# An antibody Fv against a bacterial HMA domain

The binder covers a surface made of loops, parts of helices and a few strand residues on a bacterial HMA domain-containing protein.

Target: MTKIAVPDMMCENCVKRITNALTEADLKFSVSLEEKTVTIDGCENCVKTAVSELEDLGFTPEIP

Starting Fv: VH: QVQLKESGPGLVAPSQSLSITCTVSGFSIKRNQLNWVRQPPEKGLEWLGMIEGEDGTVYNSALKSRLSITKDNSKSQVFLKMNSLQTDDTARYYCAMFQLKPFSGYWGQGTLVTVSA VL: NIMMTQSPSSLAVSAGEKVTMSCKSSQSLLYKPLQRNFLAWYQQKPGQSPKLLIYWASTRASGVPDRFTGSGSGTDFTLTINSVQTEDLAVYYCHQYWKGFTFGGGTKLEIK

Backbone model:
Amino acid sequence: MTKIAVPDMMCENCVKRITNALTEADLKFSVSLEEKTVTIDGCENCVKTAVSELEDLGFTPEIP
Amino acid sequence: QVQLKESGPGLVAPSQSLSITCTVSGFSIKRNQLNWVRQPPEKGLEWLGMIEGEDGTVYNSALKSRLSITKDNSKSQVFLKMNSLQTDDTARYYCAMFQLKPFSGYWGQGTLVTVSA
Amino acid sequence: NIMMTQSPSSLAVSAGEKVTMSCKSSQSLLYKPLQRNFLAWYQQKPGQSPKLLIYWASTRASGVPDRFTGSGSGTDFTLTINSVQTEDLAVYYCHQYWKGFTFGGGTKLEIK
Repeated sequence: MTKIAVPDMMCENCVKRITNALTEADLKFSVSLEEKTVTIDGCENCVKTAVSELEDLGFTPEIP
Repeated sequence: QVQLKESGPGLVAPSQSLSITCTVSGFSIKRNQLNWVRQPPEKGLEWLGMIEGEDGTVYNSALKSRLSITKDNSKSQVFLKMNSLQTDDTARYYCAMFQLKPFSGYWGQGTLVTVSA
Repeated sequence: NIMMTQSPSSLAVSAGEKVTMSCKSSQSLLYKPLQRNFLAWYQQKPGQSPKLLIYWASTRASGVPDRFTGSGSGTDFTLTINSVQTEDLAVYYCHQYWKGFTFGGGTKLEIK
């Protein structure tokens, strides 16, 4: 389980956009607006895919 | 080169609505957030709100009921509307882009709006 | 809103002197996953738009002189100007970008 920091996640619409993209990528995940994080339940390739999807949406993801 | 330019009415009567346009060049507003900030004469900066890349908005809670931020990606323009103006809404209104990567803060020159009978 | 309180509201010093100013937030700005504080400092010279000086509490923006130093964490932050120059005449604002974008009331720096 990998937590991805998304410091520019600012509103509920950000959460909706992330949820839609990661659902379409068939990932197991959760999104926390309060913590500004996306948590991926899966392998290293699943995490790489999530990071790519977040960057494509215009976010600046970082893995701590 | 990133440039932001505000265009507004200058003088507005009390109880009327304010509309200001921010025209952006040198970056895309489609994927980036844009903010509105005002500064009353000889006073500090007050954030009004922002619009993010897919039209999500966040507003200053004290002003939320009077504010609307929208945009037109094809024209690279962001719009501020504020209702029910009073004289204490007299301020210089800025649009600003705050980015995290690379970290940057770009500001327009601001446009003065005076609310007077 | 996260409230930002700056002190002092103004101060005057001679060129070459060291200046410190304080910024306090009503909530912690420390983002533990990245160990970064969502705090920036802006300089606004008379008649100009604000200019970014410091971000992540302590990182200088490009082109900002070494005399400007940001420090602090959590709720307490400090901007220090080690040897004030005459061109540093400005109002300095702290600014949080965790939840909305709140500015402090500003600290006005005057040069004798």

All structures and binding effects described here are computed, not measured. Numbering runs sequentially along each chain. Binder residues are marked heavy or light, and unmarked residues belong to the target. Each mutant is built on the running best and compared with it, and its substitutions carry forward only where stated.

## The Met10–Arg17 stretch and its surroundings

The first mutant has serine in place of heavy Met50, tryptophan in place of heavy Val58 and leucine in place of light Gly100. Predicted affinity is diminished versus the starting design. The tryptophan reaches Cys11 and Asn13, but the short serine gives up Met10, which the leucine only grazes.

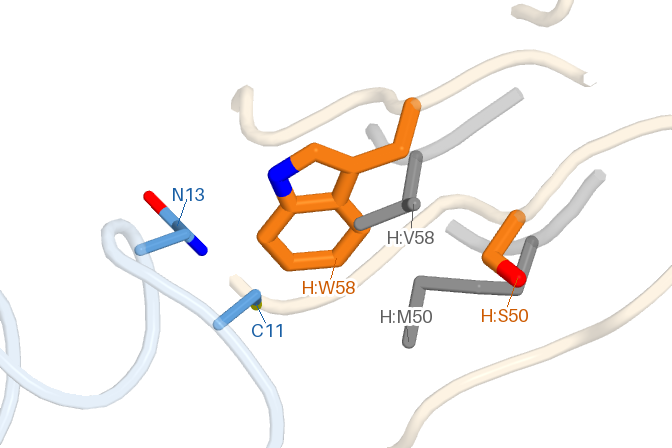
Tryptophan at heavy 58 and serine at heavy 50 appear with Cys11 and Asn13, with old side chains gray, new ones orange and target residues blue. These views use one predicted model apiece and draw its polar contacts as dashes; the text goes by what most predictions agree on, which may be fewer bonds.

Leucine in place of heavy Gln33, isoleucine in place of heavy Val58 and arginine in place of light Lys99 are together predicted to be affinity-preserving. Leucine adds packing against Met10 and isoleucine keeps Cys11, while heavy Glu52 loses Cys11, so gains and losses may cancel.

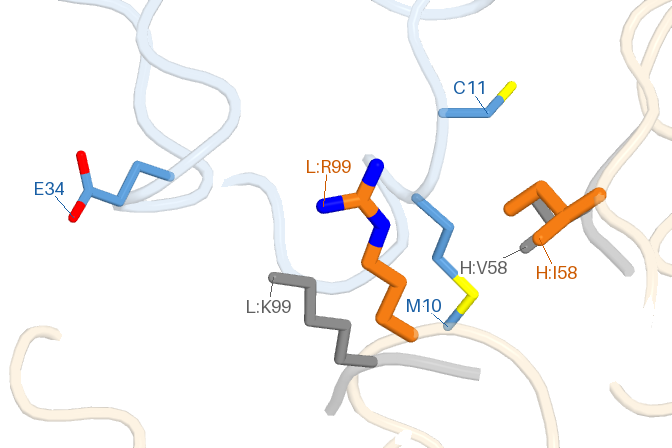
Isoleucine at heavy 58 and arginine at light 99 appear with Met10, Cys11 and Glu34.

With valine in place of heavy Glu52, tryptophan in place of light Leu34 and leucine in place of light Phe101, predicted affinity falls sharply. Valine cannot reproduce glutamate's hydrogen bond to Asn13 or salt bridge to Arg17, and light 101 loses Met10. Tryptophan still covers Ala5, Glu62 and Pro64.

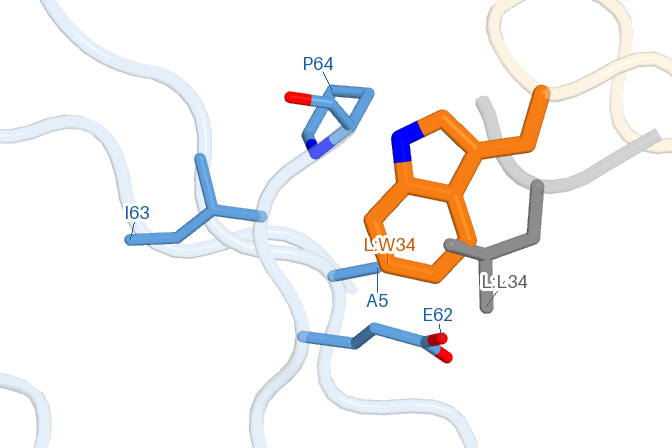
Tryptophan at light 34 appears with Ala5, Glu62, Ile63 and Pro64.

According to the model, serine in place of heavy Arg31, tyrosine in place of light Arg36 and valine in place of light Phe101 decrease binding. Serine drops a hydrogen bond to the Asp56 backbone, tyrosine trades the Glu62 salt bridge for a hydrogen bond, and valine falls short of Met10.

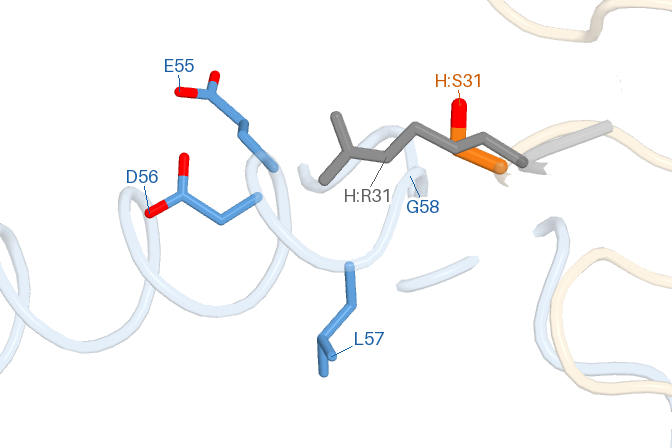
Serine at heavy 31 appears with Asp56, Leu57 and Gly58.

## The Lys36 and Asn13 sides of the site

With arginine in place of light Tyr31, leucine in place of light Phe38 and asparagine in place of light Lys99, predicted affinity is diminished. Tyrosine's packing against Ala5 and Lys36 disappears, as do its backbone hydrogen bonds to Glu35 and Lys36 and phenylalanine's contact with Pro7.

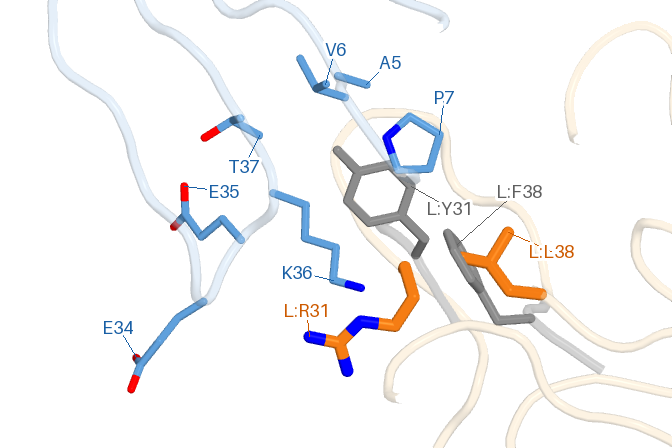
Arginine at light 31 and leucine at light 38 appear with Ala5, Pro7, Glu34 and Lys36.

Aspartate in place of heavy Glu54, alanine in place of heavy Val58 and serine in place of light Tyr97 are modelled as strongly affinity-lowering. Aspartate gains a salt bridge to Arg17, but heavy 52 and 54 lose their hydrogen bonds to Asn13, and heavy 52 and 58 leave Cys11.

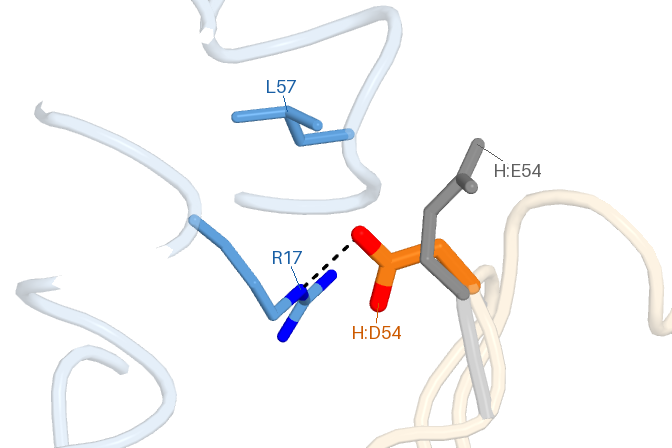
Aspartate at heavy 54 appears with Arg17 and Leu57.

For proline in place of heavy Gly56, glycine in place of light Tyr31 and leucine in place of light Phe101, computed affinity falls. Proline rests against Asn13, while heavy Glu52 loses its hydrogen bond there. Glycine removes the tyrosine's contacts, and leucine only brushes Met10.

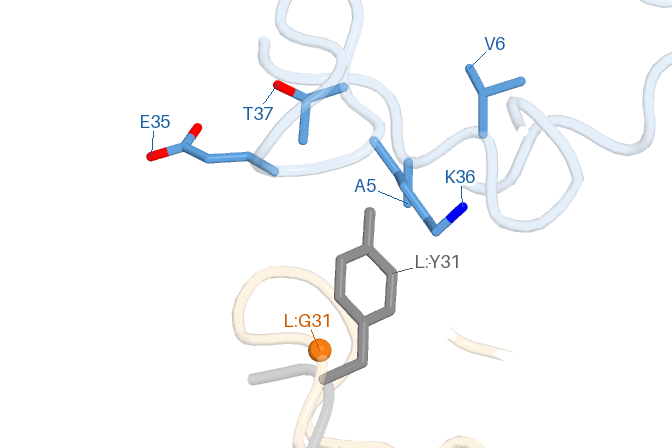
Glycine at light 31 appears with Ala5, Glu35 and Lys36.

In the model, isoleucine in place of heavy Leu34, aspartate in place of heavy Glu52 and histidine in place of light Phe101 decrease binding. The shorter acid keeps Arg17 but loses Cys11 and Asn13, suggesting that reach matters alongside charge. Histidine grazes Met10, and heavy 34 stays off the target.

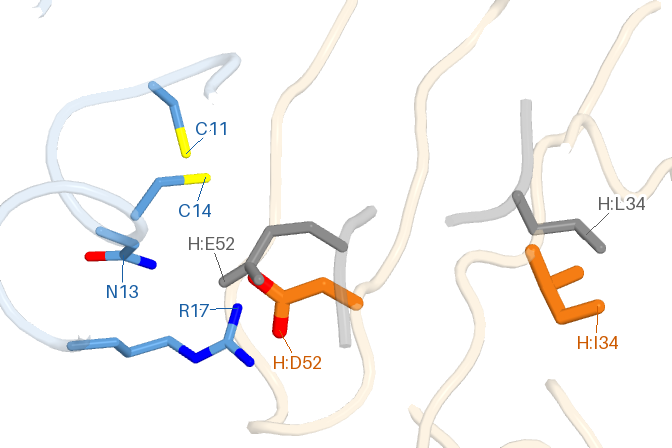
Aspartate at heavy 52 and isoleucine at heavy 34 appear with Cys11, Asn13 and Arg17.

With lysine in place of heavy Arg31, leucine in place of heavy Glu52 and tryptophan in place of light Leu34, predicted affinity is greatly diminished. Lysine pairs with Asp56, but leucine forfeits the bonds to Asn13 and Arg17. Tryptophan hydrogen-bonds to Glu62, which loses its salt bridge with light Arg36.

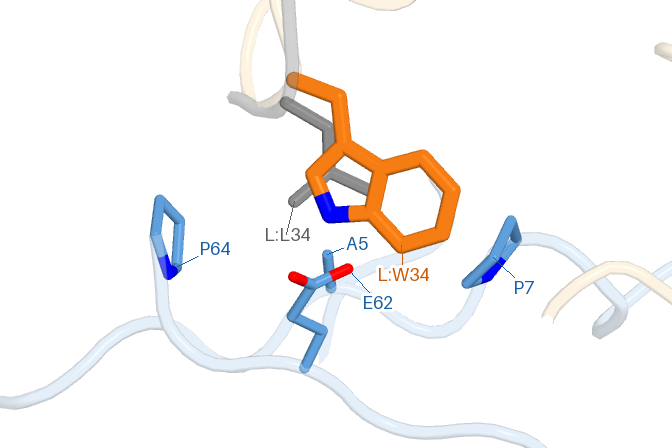
Tryptophan at light 34 appears with Ala5, Pro7, Glu62 and Pro64.

## The first CDR of each chain

Glycine in place of light Tyr31, now alone, is predicted to be affinity-enhancing, and this mutant becomes the running best. The tyrosine's packing and hydrogen bonds vanish, while light Pro33 gains Lys3 and Thr37. The loop may settle differently, though the contacts do not clearly explain the gain.

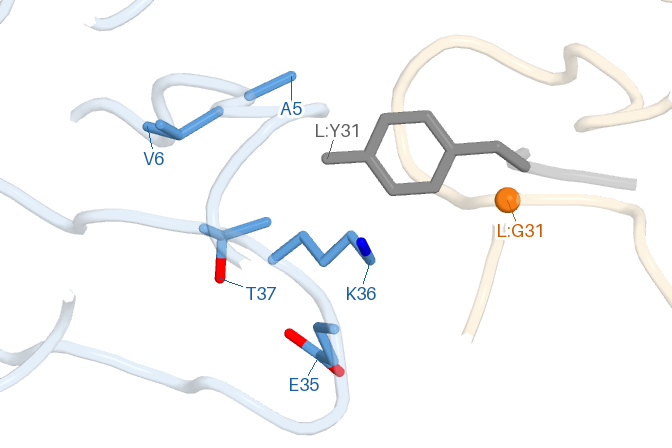
Glycine at light 31 appears with Ala5, Lys36 and Thr37.

For asparagine in place of heavy Arg31, histidine in place of heavy Asn32 and histidine in place of light Phe101, predicted affinity rises, and all three carry forward. Asparagine keeps the Asp56 backbone bond, adds a hydrogen bond to Arg17 and lies against Leu57. Light His101 retains Met10, and heavy His32 makes no lasting contact. Heavy Gln33 and heavy Glu52 gain bonds to the backbones of Asp8 and Cys14, respectively. No single substitution can be credited.

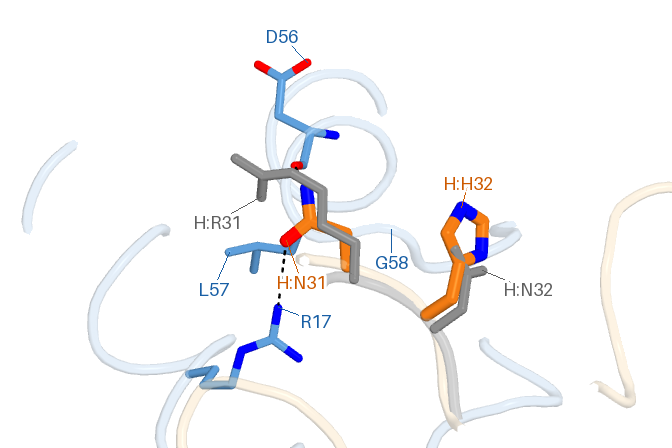
Asparagine at heavy 31 and histidine at heavy 32 appear with Arg17, Asp56 and Leu57.

According to the model, aspartate in place of heavy Glu54, tyrosine in place of light Gly31 and methionine in place of light Phe38 increase binding, giving a new running best. The restored tyrosine meets Ala5, Pro7 and Lys36 and bonds to the Val6 and Lys36 backbones. Methionine keeps Pro7 but leaves Lys36, and neither acid at heavy 54 engages the target. Flexible methionine may accommodate the tyrosine better than phenylalanine does, but its effect is not isolated.

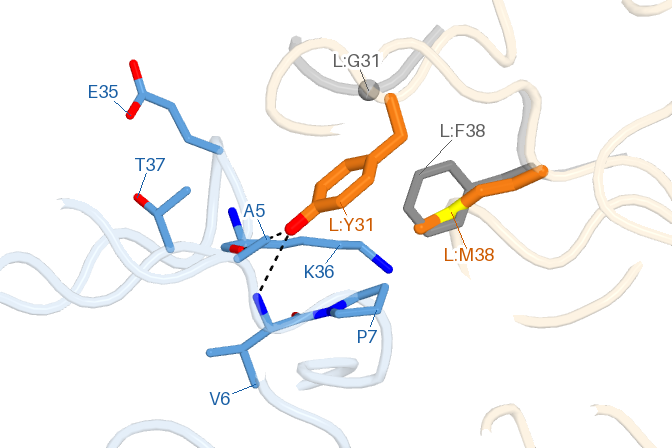
Tyrosine at light 31 and methionine at light 38 appear with Val6, Pro7 and Lys36.

## The Pro7–Cys14 segment and the Ala5 patch

With asparagine in place of heavy Gly56, valine in place of heavy Leu100 and tryptophan in place of light Tyr97, predicted affinity is greatly diminished. Asparagine bonds to Asn13 as heavy Glu52 lets go of it, and valine touches Thr60 instead of Pro7 and Asp8. Tryptophan's packing against Met10 apparently cannot compensate.

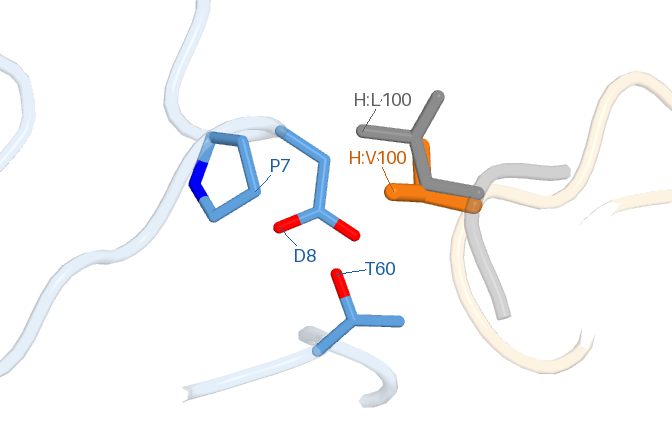
Valine at heavy 100 appears with Pro7, Asp8 and Thr60.

Glutamine in place of heavy Glu52 is modelled as affinity-lowering. The amide lies against Phe59, abandoning the Arg17 salt bridge and the hydrogen bonds to Asn13 and the Cys14 backbone. Because size hardly changes, the charged carboxylate is probably what this site favors.

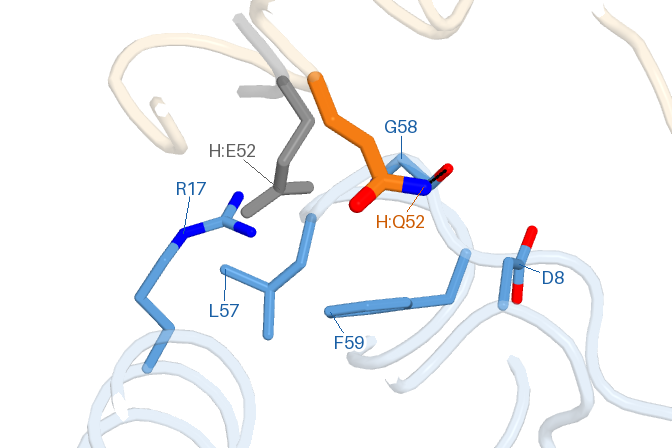
Glutamine at heavy 52 appears with Asp8, Arg17 and Phe59.

For glutamine in place of light Leu34, predicted affinity falls steeply. A hydrogen bond to Glu62 replaces packing across Ala5, Glu62 and Pro64, and some heavy-chain contacts also lapse. A polar amide seems a poor cover for this largely nonpolar patch.

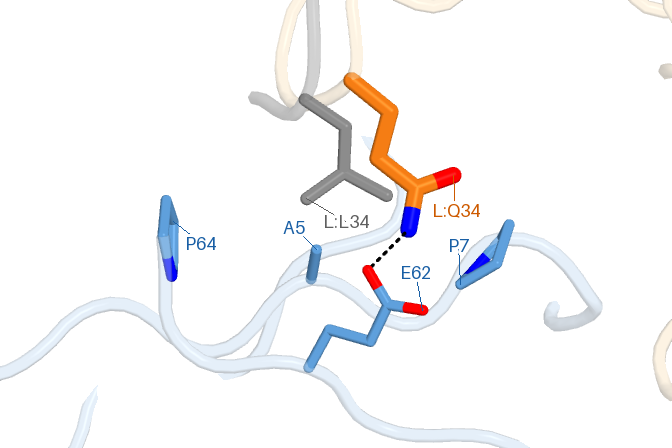
Glutamine at light 34 appears with Ala5, Glu62 and Pro64.

In the model, alanine in place of heavy Gly56, isoleucine in place of heavy Leu100 and phenylalanine in place of light Tyr97 decrease binding. Isoleucine keeps Asp8 but loses Pro7, and phenylalanine only skims Met10. Alanine meets Asn13 while heavy Glu52 loses its bond there, as with proline and asparagine, which suggests crowding.

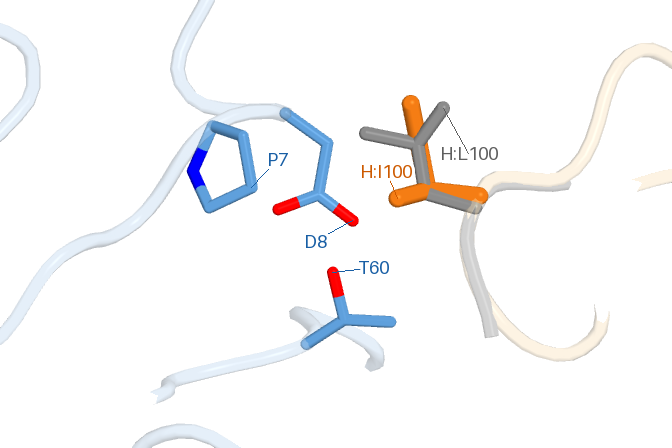
Isoleucine at heavy 100 appears with Pro7, Asp8 and Thr60.

With isoleucine in place of heavy Asp55, leucine in place of heavy Val58 and aspartate in place of light Tyr97, predicted affinity is greatly diminished. Leucine leaves Cys11, and light Met38 and light Trp56 lose Pro7. Heavy 55 and light 97 make only marginal contact before and after, so any effect of theirs may be indirect.

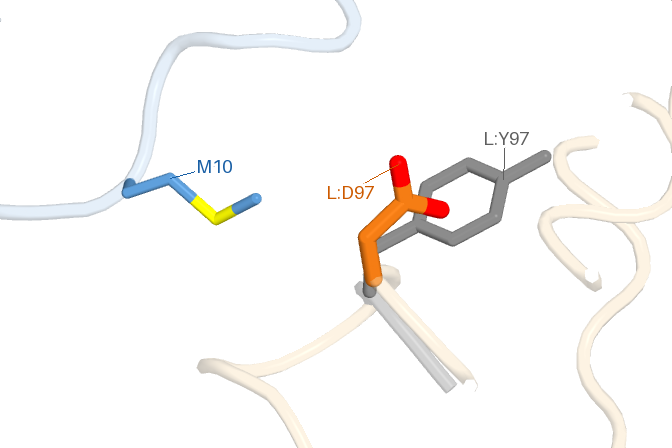
Aspartate at light 97 appears with Met10.

Alanine in place of heavy Glu52, threonine in place of heavy Val58 and phenylalanine in place of light Tyr97 are predicted to be affinity-lowering. Threonine keeps Cys11 and phenylalanine grazes Met10, but alanine removes the glutamate's polar network. A new salt bridge from heavy Asp54 to Arg17 seems an insufficient replacement.

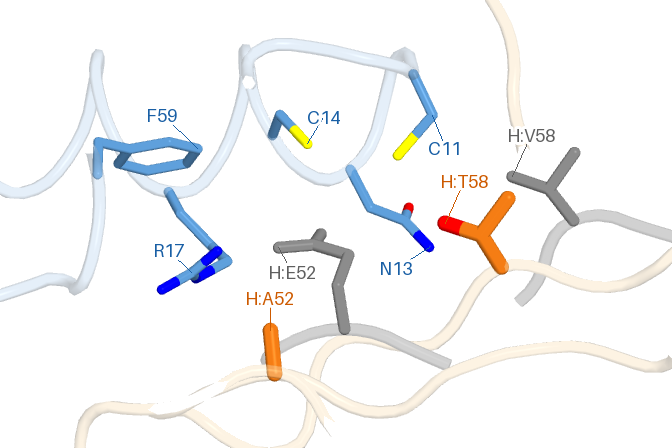
Alanine at heavy 52 and threonine at heavy 58 appear with Cys11, Asn13, Cys14 and Arg17.

## The whole interface

The best design carries heavy Asn31, heavy His32, heavy Asp54, light Met38 and light His101, with light Tyr31 restored. It is predicted to bind far better than the start, through a confidently modelled interface.

Final Fv: VH: QVQLKESGPGLVAPSQSLSITCTVSGFSIKNHQLNWVRQPPEKGLEWLGMIEGDDGTVYNSALKSRLSITKDNSKSQVFLKMNSLQTDDTARYYCAMFQLKPFSGYWGQGTLVTVSA VL: NIMMTQSPSSLAVSAGEKVTMSCKSSQSLLYKPLQRNMLAWYQQKPGQSPKLLIYWASTRASGVPDRFTGSGSGTDFTLTINSVQTEDLAVYYCHQYWKGHTFGGGTKLEIK

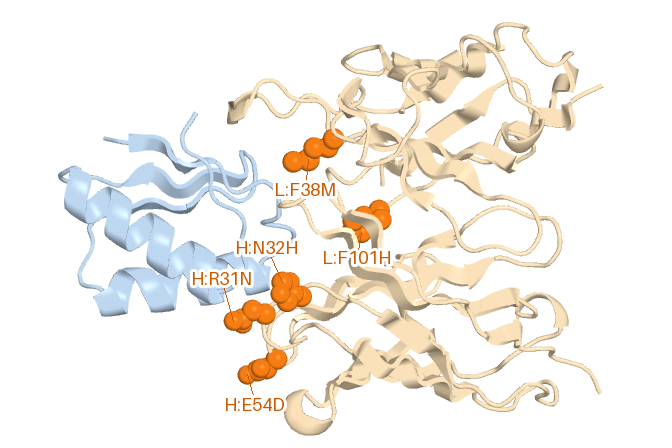
The final complex shows the target in pale blue and the binder in pale orange, with side chains that differ from the start as orange spheres.

The predictions most clearly favor glutamate at heavy 52, with the charge and reach to engage Asn13, Cys14 and Arg17, and nonpolar leucine at light 34 over Ala5 and Pro64. Single substitutions support both.

On evidence from combined substitutions, they favor hydrophobic cover for Pro7 from heavy Leu100, light Met38 and light Trp56, for Met10 from heavy Met50 and a ring at light 101, and for Cys11 from heavy Val58. Polar contacts complete the modelled site: heavy Asn31 and heavy Gln33 bond to target backbone, and light Arg36 pairs with Glu62. The value of tyrosine at light 31 appears to depend on its surroundings.

The predictions disfavor neutral or shorter residues at heavy 52 and a polar amide at light 34. Less certainly, they disfavor side chains at heavy 56, aliphatic residues at light 101 and replacement of light Tyr97.